Q: The target is a Crp/Fnr family transcriptional regulator from Muribaculaceae, possibly just one domain of it.

Target sequence: MPHPIQTLKELFKLDAAQIESVERMFVERNFSKGDIFDGQHSMQAYVFYLKRGAARVFYTANGREHTVQFAFDDEYLDTRSATTEVTIMFMEDSEVIYMPVSEMHDFFSERESIHRQDAILFMNVALIHRIKNLEERIFYTQHASAVERYRWVINRYPRLLECATITQVASFLGLTKETLYRIRSGRYK

Starting minibinder: MKIYDKDGNEIVELSEEYAEILAELYSKLIGSDDEDDPTRGAAILVVATLRFFGFDDDFTVVL

Folding the sequences together gives this model.
Amino acid sequence: MPHPIQTLKELFKLDAAQIESVERMFVERNFSKGDIFDGQHSMQAYVFYLKRGAARVFYTANGREHTVQFAFDDEYLDTRSATTEVTIMFMEDSEVIYMPVSEMHDFFSERESIHRQDAILFMNVALIHRIKNLEERIFYTQHASAVERYRWVINRYPRLLECATITQVASFLGLTKETLYRIRSGRYK
Amino acid sequence: MKIYDKDGNEIVELSEEYAEILAELYSKLIGSDDEDDPTRGAAILVVATLRFFGFDDDFTVVL
């Protein structure tokens, strides 16, 4: 998914005031490798866009981490997952743009009704992108062999193996780490 | 298209162009075009988005 502002510019010829209005919806923030972003209810209600870097979204159940998403440069993070208690961990130094819930309420309160349409459009584009990514993952977990899942994920995320552990990748693919090790070594049939 | 809250306050105004784009996005989301009125698809997305932002009212949609 391209940058939210770029998507709006490409679809509509926005004037300078409209561009400024849309740009004010976002907060820019930097994170260091290993930083965690979790536990804030306000995070469940806004878009989280990774301009540059790498991040993993996961939840913990029964003492084990379950990876639900990887994200790299120019990708959206799914902070509003069905589990509602997800954690974001940055796998490298990262630059993020996001819309906090408090800012969104202020934005809607301060804007005329016509200017609110930009936020609505952007949010739906981001949601459709998220839905399509989830459909792809579901397809591979339901129909693809272990080798096919592995091939798919390393092609989809070229930097994955530089940033994530075998356990995290296996969790994302619905495989055991032992199975994934065999696939990587060329011994899985 | 205009969306009002239960008290008659205008919450959102959509240009015709935005409404058309949202209608197309709705069709892609449901994987079907069996919606009889494309502006209804746009309205569904607007109301869903408003609820996502914490507006929990009965909304009135005026074309």
């Amino acid at each position: 998914m391209p940058h939210p502002i770029q998507t709006l510019k490409e679809l509509f010829k926005l004037d300078a005031a409209q561009i400024e209005s849309v740009e004010r919806m976002f907060v820019e923030r930097n994170f260091s490798k290993g930083d965690i972003f979790d536990g804030q209810h306000s995070m469940q209600a806004y878009v989280f866009y990774l301009k540059r870097g790498a991040a993993r979204v996961f939840y913990t159940a029964n003492g084990r981490e379950h990876t639900v998403q990887f994200a790299f440069d120019d990708e959206y993070l799914d902070t509003r997952s069905a589990t509602t208690e997800v954690t974001i961990m940055f796998m490298e130094d990262s630059e993020v743009i996001y819309m906090p819930v408090s800012e969104m309420h202020d934005f809607f309160s301060e804007r005329e009704s016509i200017h609110r349409q930009d936020a609505i459009l952007f949010m739906n584009v981001a949601l459709i992108h998220r839905i399509k990514n989830l459909e792809e993952r579901i397809f591979y977990t339901q129909h693809a062999s272990a080798v096919e899942r592995y091939r798919w994920v390393i092609n989809r995320y070229p930097r994955l193996l530089e940033c994530a552990t075998i356990t995290q990748v296996a969790s994302f693919l619905g495989l055991t780490k032992e199975t994934l090790y065999r696939i990587r070594s060329g011994r899985y049939k | 298209m205009k969306i009002y809250d239960k008290d008659g306050n205008e919450i959102v105004e959509l240009s015709e162009e935005y409404a058309e784009i949202l209608a197309e996005l709705y069709s892609k989301l449901i994987g079907s075009d069996d919606e009889d009125d494309p502006t209804r698809g746009a309205a569904i997305l607007v109301v869903a988005t408003l609820r996502f932002f914490g507006f929990d009212d009965d909304f009135t949609v005026v074309l």

A: All structures and binding changes here come from a model's predictions, and none is measured.

Q: Does Glu13→Ala make the binder hold the target more tightly or more loosely?

A: More loosely, the model predicts, so the starting design remains the incumbent. Glu13, on the binder's second strand, packs on target Ile114 and shares a backbone hydrogen bond with Ser113. The variant cannot be placed reliably. Alanine could keep that bond, so the lost packing may be what matters.

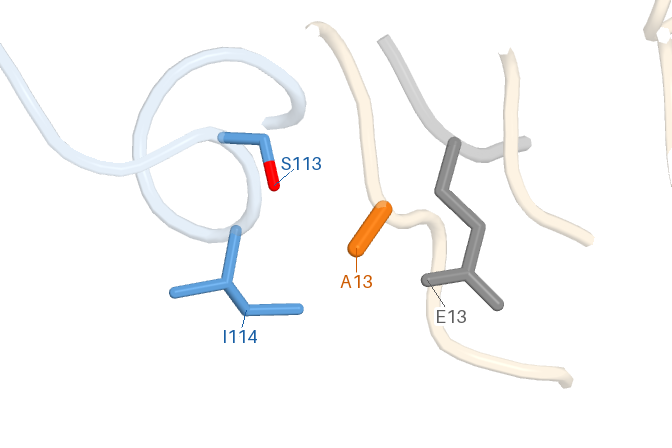
Glu13→Ala beside target Ser113 and Ile114, with the old side chain gray, the new one orange and target residues blue. Throughout, dashed lines are the polar contacts of just the one model drawn; the text counts only contacts that most of the models share.

Q: Does binding survive Thr49→Ile intact?

A: No, it is predicted to weaken. Thr49, on the binder's second helix, packs against target Ile120 and Met123 and hydrogen-bonds to Asn124. Isoleucine is also branched but lacks the hydroxyl, which may explain why no dependable complex emerges.

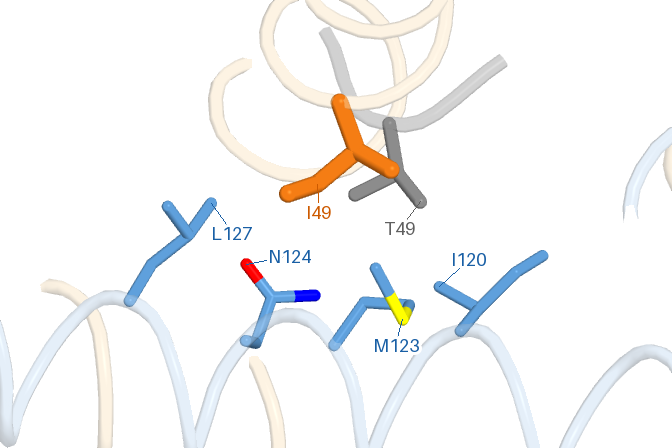
Thr49→Ile with target Ile120, Met123, Asn124 and Leu127.

Q: Does Tyr18→Trp make the binder stick better?

A: No, predicted binding gets worse. Tyr18, on the first helix, lies against target Phe12, Gln117, Asp118 and Leu121 and hydrogen-bonds to Asp118. The variant's placement is uncertain, but the larger ring may crowd this site or misplace the hydrogen-bond donor.

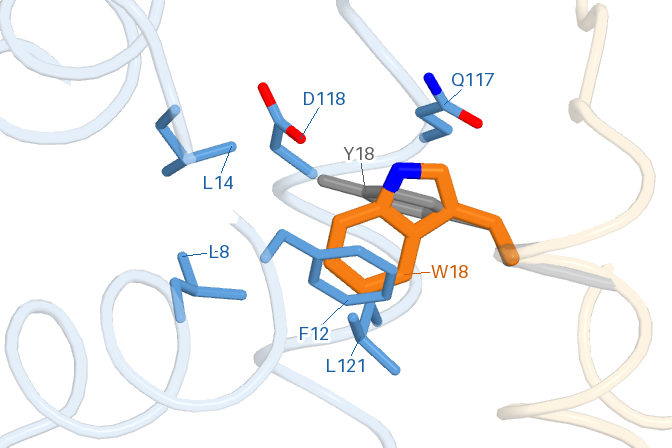
Tyr18→Trp, laid onto the earlier pose, with target Phe12, Gln117, Asp118 and Leu121.

Q: Is Leu29→Lys tighter or looser than the incumbent?

A: Looser, by prediction. Leu29, further along the first helix, rests on target Ile128 and Ile131. With lysine the model settles on no arrangement, plausibly because a charge suits those greasy side chains poorly.

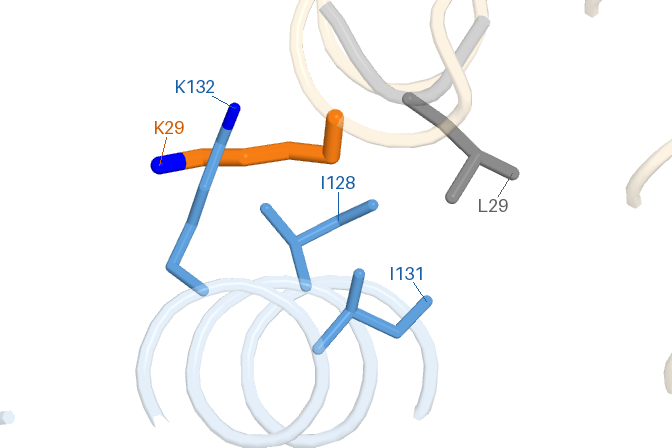
Leu29→Lys, laid onto the earlier pose, with target Ile128, Ile131 and Lys132.

Q: Does binding hold up under Thr49→Gln + Leu50→Val?

A: No, modelled binding weakens, and the docking becomes unreliable. Glutamine may be too long to copy threonine's bond to target Asn124, while valine shortens a neighbor that only grazes target Phe108. Either mutation could be responsible.

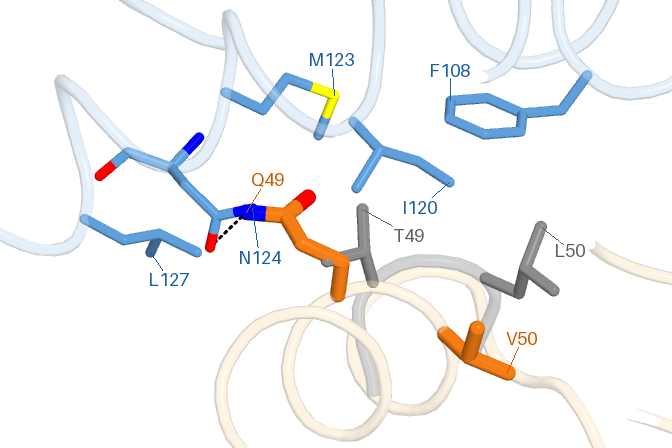
Thr49→Gln + Leu50→Val with target Phe108, Ile120, Met123 and Asn124.

Q: Does Leu14→Tyr improve the grip?

A: No, the predicted grip worsens. The binder's Leu14, on the second strand, packs on target Gln117. Tyrosine yields no trustworthy structure; perhaps its ring is too bulky for this spot.

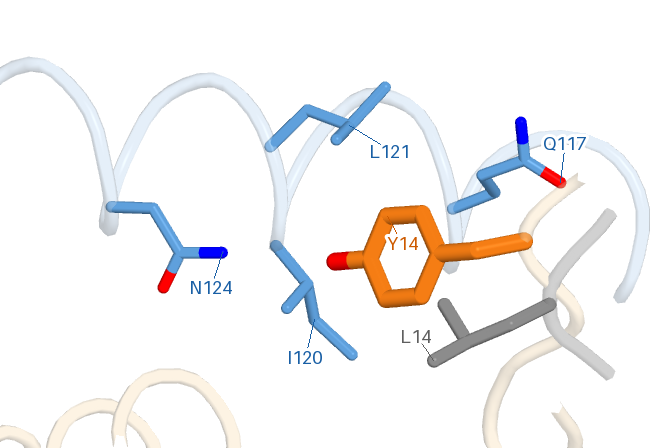
Leu14→Tyr with target Gln117, Ile120, Leu121 and Asn124.

Q: Does Lys28→Met tighten or loosen binding?

A: It tightens predicted binding and becomes the incumbent. Lys28, on the first helix, hardly reaches target Lys132, whereas Met28 hydrogen-bonds to it through the binder's backbone. Target Phe12 also trades contact with binder Tyr18 for Leu25. Removing a positive charge near another lysine may help.

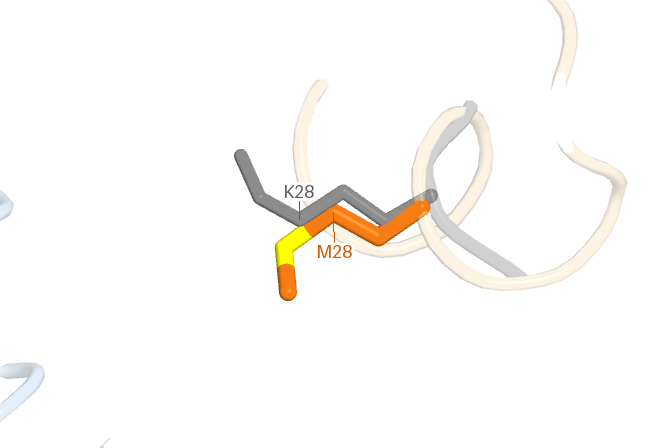
Lys28→Met, with the old binder laid onto the new pose and no target residue close enough to draw.

Q: Does binding survive Val46→Phe?

A: No, it is predicted to weaken sharply. Val46, on the second helix, packs on target Ile120. The variant finds no convincing fit, suggesting that a phenyl ring overfills a space suited to valine.

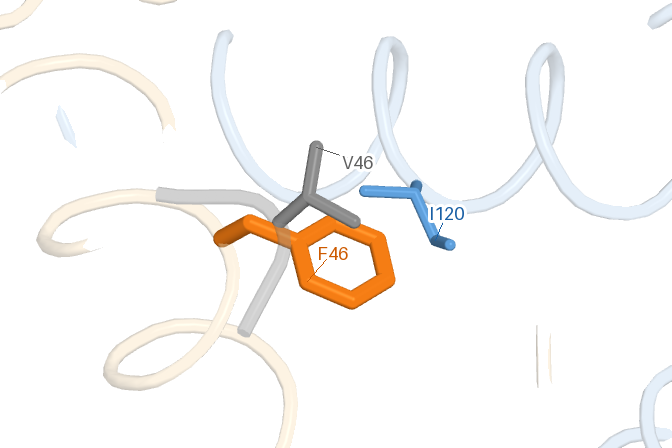
Val46→Phe with target Ile120.

Q: Does Thr49→Trp help the binder stick?

A: No, computed binding is far worse. The incumbent's threonine touches target Ile120 and bonds to Asn124. Tryptophan leaves the complex unresolved, probably because it both removes the hydroxyl and adds much bulk.

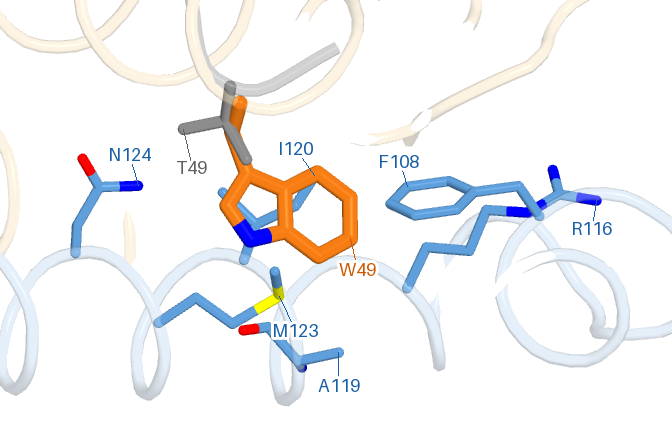
Thr49→Trp, laid onto the earlier pose, with target Phe108, Ile120, Met123 and Asn124.

Q: Is the hold tighter or looser with Phe53→Arg?

A: Much looser, in the prediction. Phe53, on the second helix, nestles among target Tyr46, Met104, Phe108 and Met123. Arginine gives no credible binding mode, as might be expected from putting a charge in a largely hydrophobic pocket.

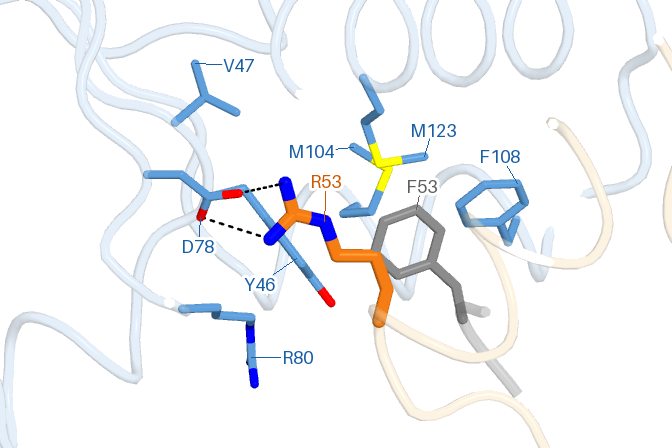
Phe53→Arg with target Tyr46, Met104, Phe108 and Met123.

Q: Does binding come through Tyr26→Trp + Thr49→Ala intact?

A: No, the model expects it to weaken and cannot position the binder with confidence. Tyr26, on the first helix, has no consistent target contact, while alanine removes the hydroxyl that serves target Asn124. That fits the other Thr49 replacements, although Trp26 could contribute.

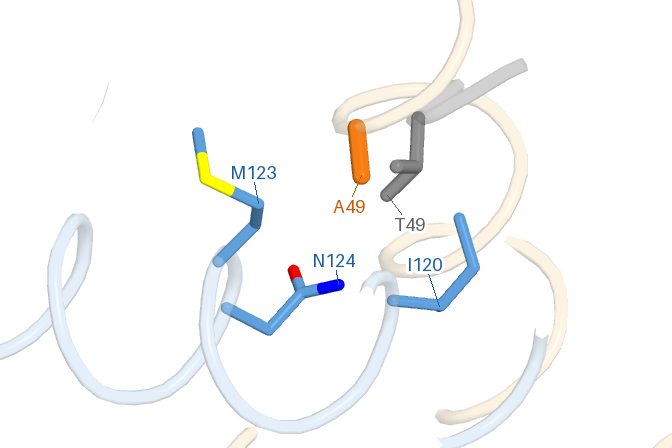
Thr49→Ala with target Ile120, Met123 and Asn124.

Q: Does Tyr18→His make it stick better?

A: Yes, predicted binding improves, making this the incumbent. Histidine keeps tyrosine's hydrogen bond to target Asp118 and its packing on Gln117 and Leu121, but gives up target Leu14 and Gln18. Elsewhere, binder Phe53 gains target Val101, while binder Ile21, Leu29 and Phe52 lose some packing. Given the tryptophan result, a compact polar ring seems to suit this site.

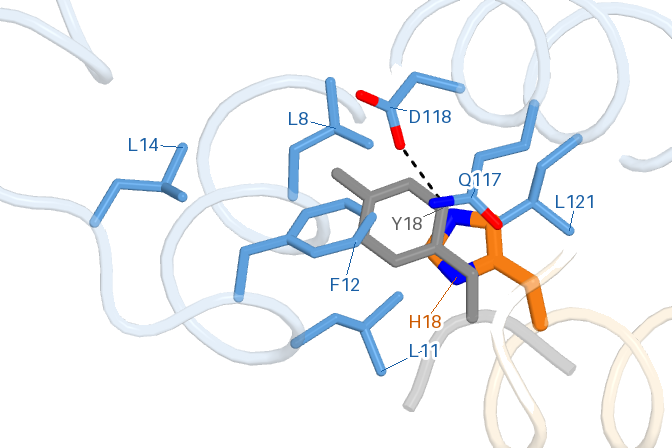
Tyr18→His with target Leu14, Gln117, Asp118 and Leu121.

Q: Does Met28→Glu bind more tightly or more loosely?

A: More loosely, by prediction. Methionine only brushes target Ile128 and Lys132 here, while glutamate packs on Lys132 and forms a salt bridge with it. Other contacts shift both ways, with binder Phe53 losing target Val101 and binder Phe55 losing His105. The contacts do not clearly explain the drop, though an exposed salt bridge often adds little.

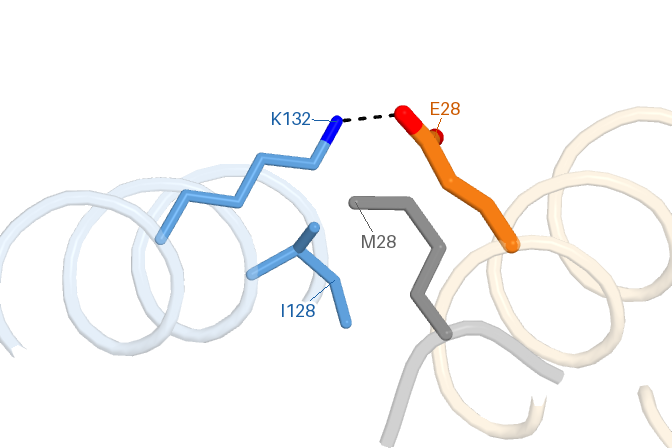
Met28→Glu with target Ile128 and Lys132.

Q: Does binding survive Leu14→Ile + Ile21→Lys?

A: Yes, it improves in the model, and both mutations join the incumbent. Position 14 still packs on target Gln117, and position 21, on the first helix, on Leu121. Binder Val12 gains target Arg116 and Gln117, while binder Glu10 and Glu13 let go of Ser113. The strand may sit better, but neither mutation can be credited alone.

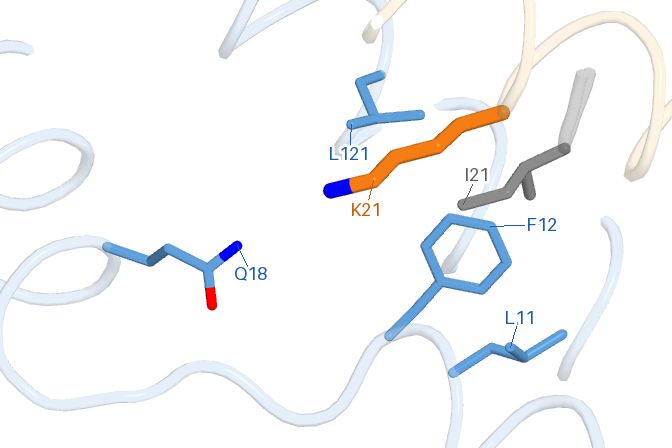
Ile21→Lys with target Leu11, Phe12, Gln18 and Leu121.

Q: Does Ser15→Asp strengthen the grip?

A: Yes, the predicted grip improves, and it is carried forward. In the loop before the first helix, aspartate keeps serine's backbone and side-chain hydrogen bonds to target Gln117. Binder His18 now also bonds to Gln117, and binder Glu24 packs on target Leu11. Aspartate often caps the start of a helix, which might steady these contacts.

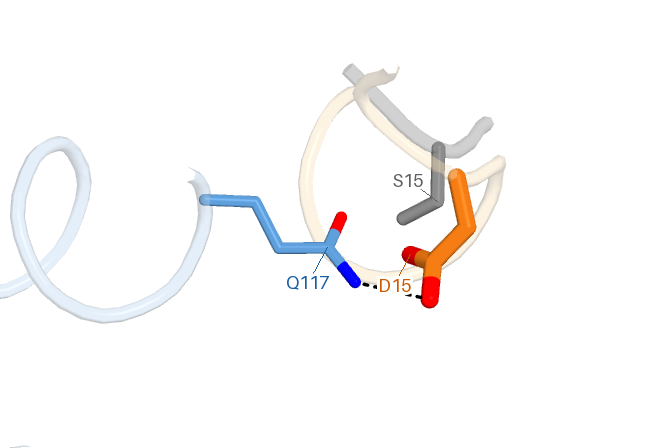
Ser15→Asp with target Gln117.

Q: On this incumbent, is Met28→Glu tighter or looser?

A: Looser again, the model says. Met28 now packs on target Leu8, Leu11, Ile128 and Lys132, whereas glutamate holds no lasting contact. The binder shifts, gaining a salt bridge from its Glu10 to target Arg116 but losing the bond from its His18 to Asp118. Since methionine also outdoes lysine, this site appears to prefer an uncharged, hydrophobic side chain.

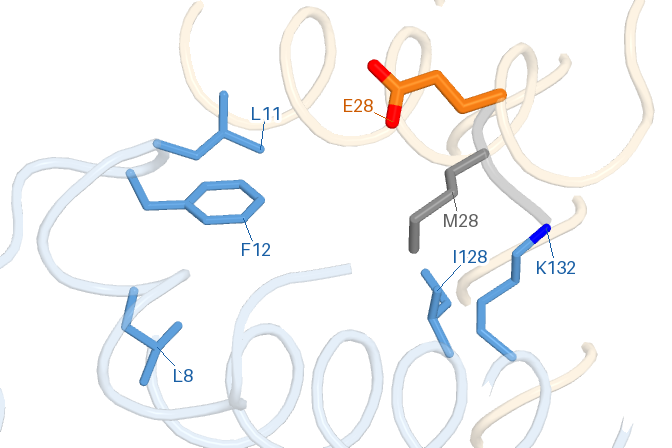
Met28→Glu with target Leu8, Leu11, Phe12, Ile128 and Lys132.

Q: Does binding survive Leu25→Ile intact?

A: Yes, predicted binding is about the same, so the incumbent stays. On the first helix, isoleucine keeps leucine's packing on target Phe12, Asn124, Val125 and Ile128 but loses Leu11. Binder Lys21 and Glu24 pick up Phe12, while Lys21 loses its hydrogen bonds to the target backbone at Leu11 and Lys13. These changes may roughly cancel.

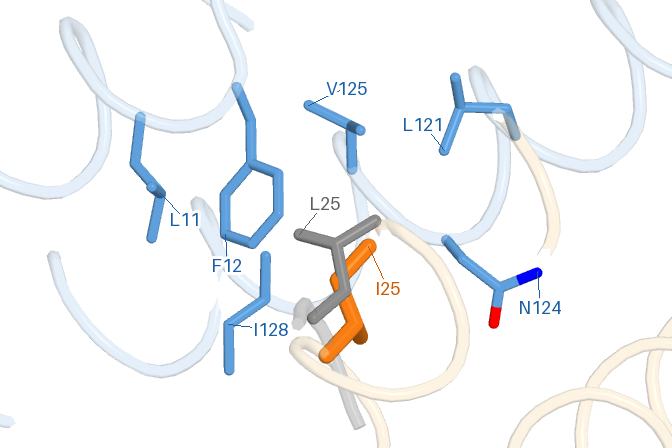
Leu25→Ile with target Leu11, Phe12, Asn124, Val125 and Ile128.

Q: Which design is best overall?

A: The one carrying Leu14→Ile + Ser15→Asp + Tyr18→His + Ile21→Lys + Lys28→Met. It is predicted to bind far better than the start, with a confidently modelled interface.

Final sequence: MKIYDKDGNEIVEIDEEHAEKLAELYSMLIGSDDEDDPTRGAAILVVATLRFFGFDDDFTVVL

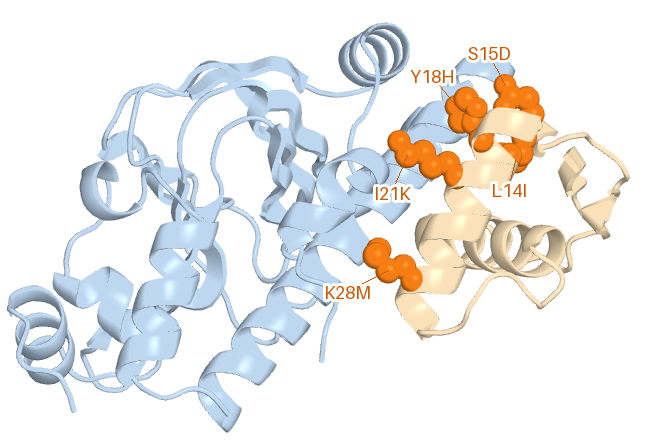
The whole final complex, with the target pale blue, the binder pale orange and side chains that differ from the start as orange spheres.

Q: What does this target want from a binder?

A: The predictions favor a binder that covers the target helix from Arg116 to Lys132, with polar contacts at its start and hydrophobic packing along it. The backbone of binder Ile11 bonds to Arg116, with Val12 and Ile14 packed nearby. Asp15 and a compact His18 supply hydrogen bonds around target Gln117 and Asp118.

Along the binder's first helix, the model favors aliphatic side chains at 22, 25 and 29 and methionine at 28, facing target Leu11, Phe12, Leu121 and Ile128. Lys21 reaches the target's backbone, though its own contribution is untested. On the second helix, it favors a small Val46 against target Ile120, the Thr49 hydroxyl for Asn124, and an aromatic Phe53 among Met104, Phe108 and Met123.

The predictions argue against larger rings at binder positions 14, 18, 46 and 49, charges at 28, 29 and 53, and replacing Thr49, even with the similarly shaped isoleucine.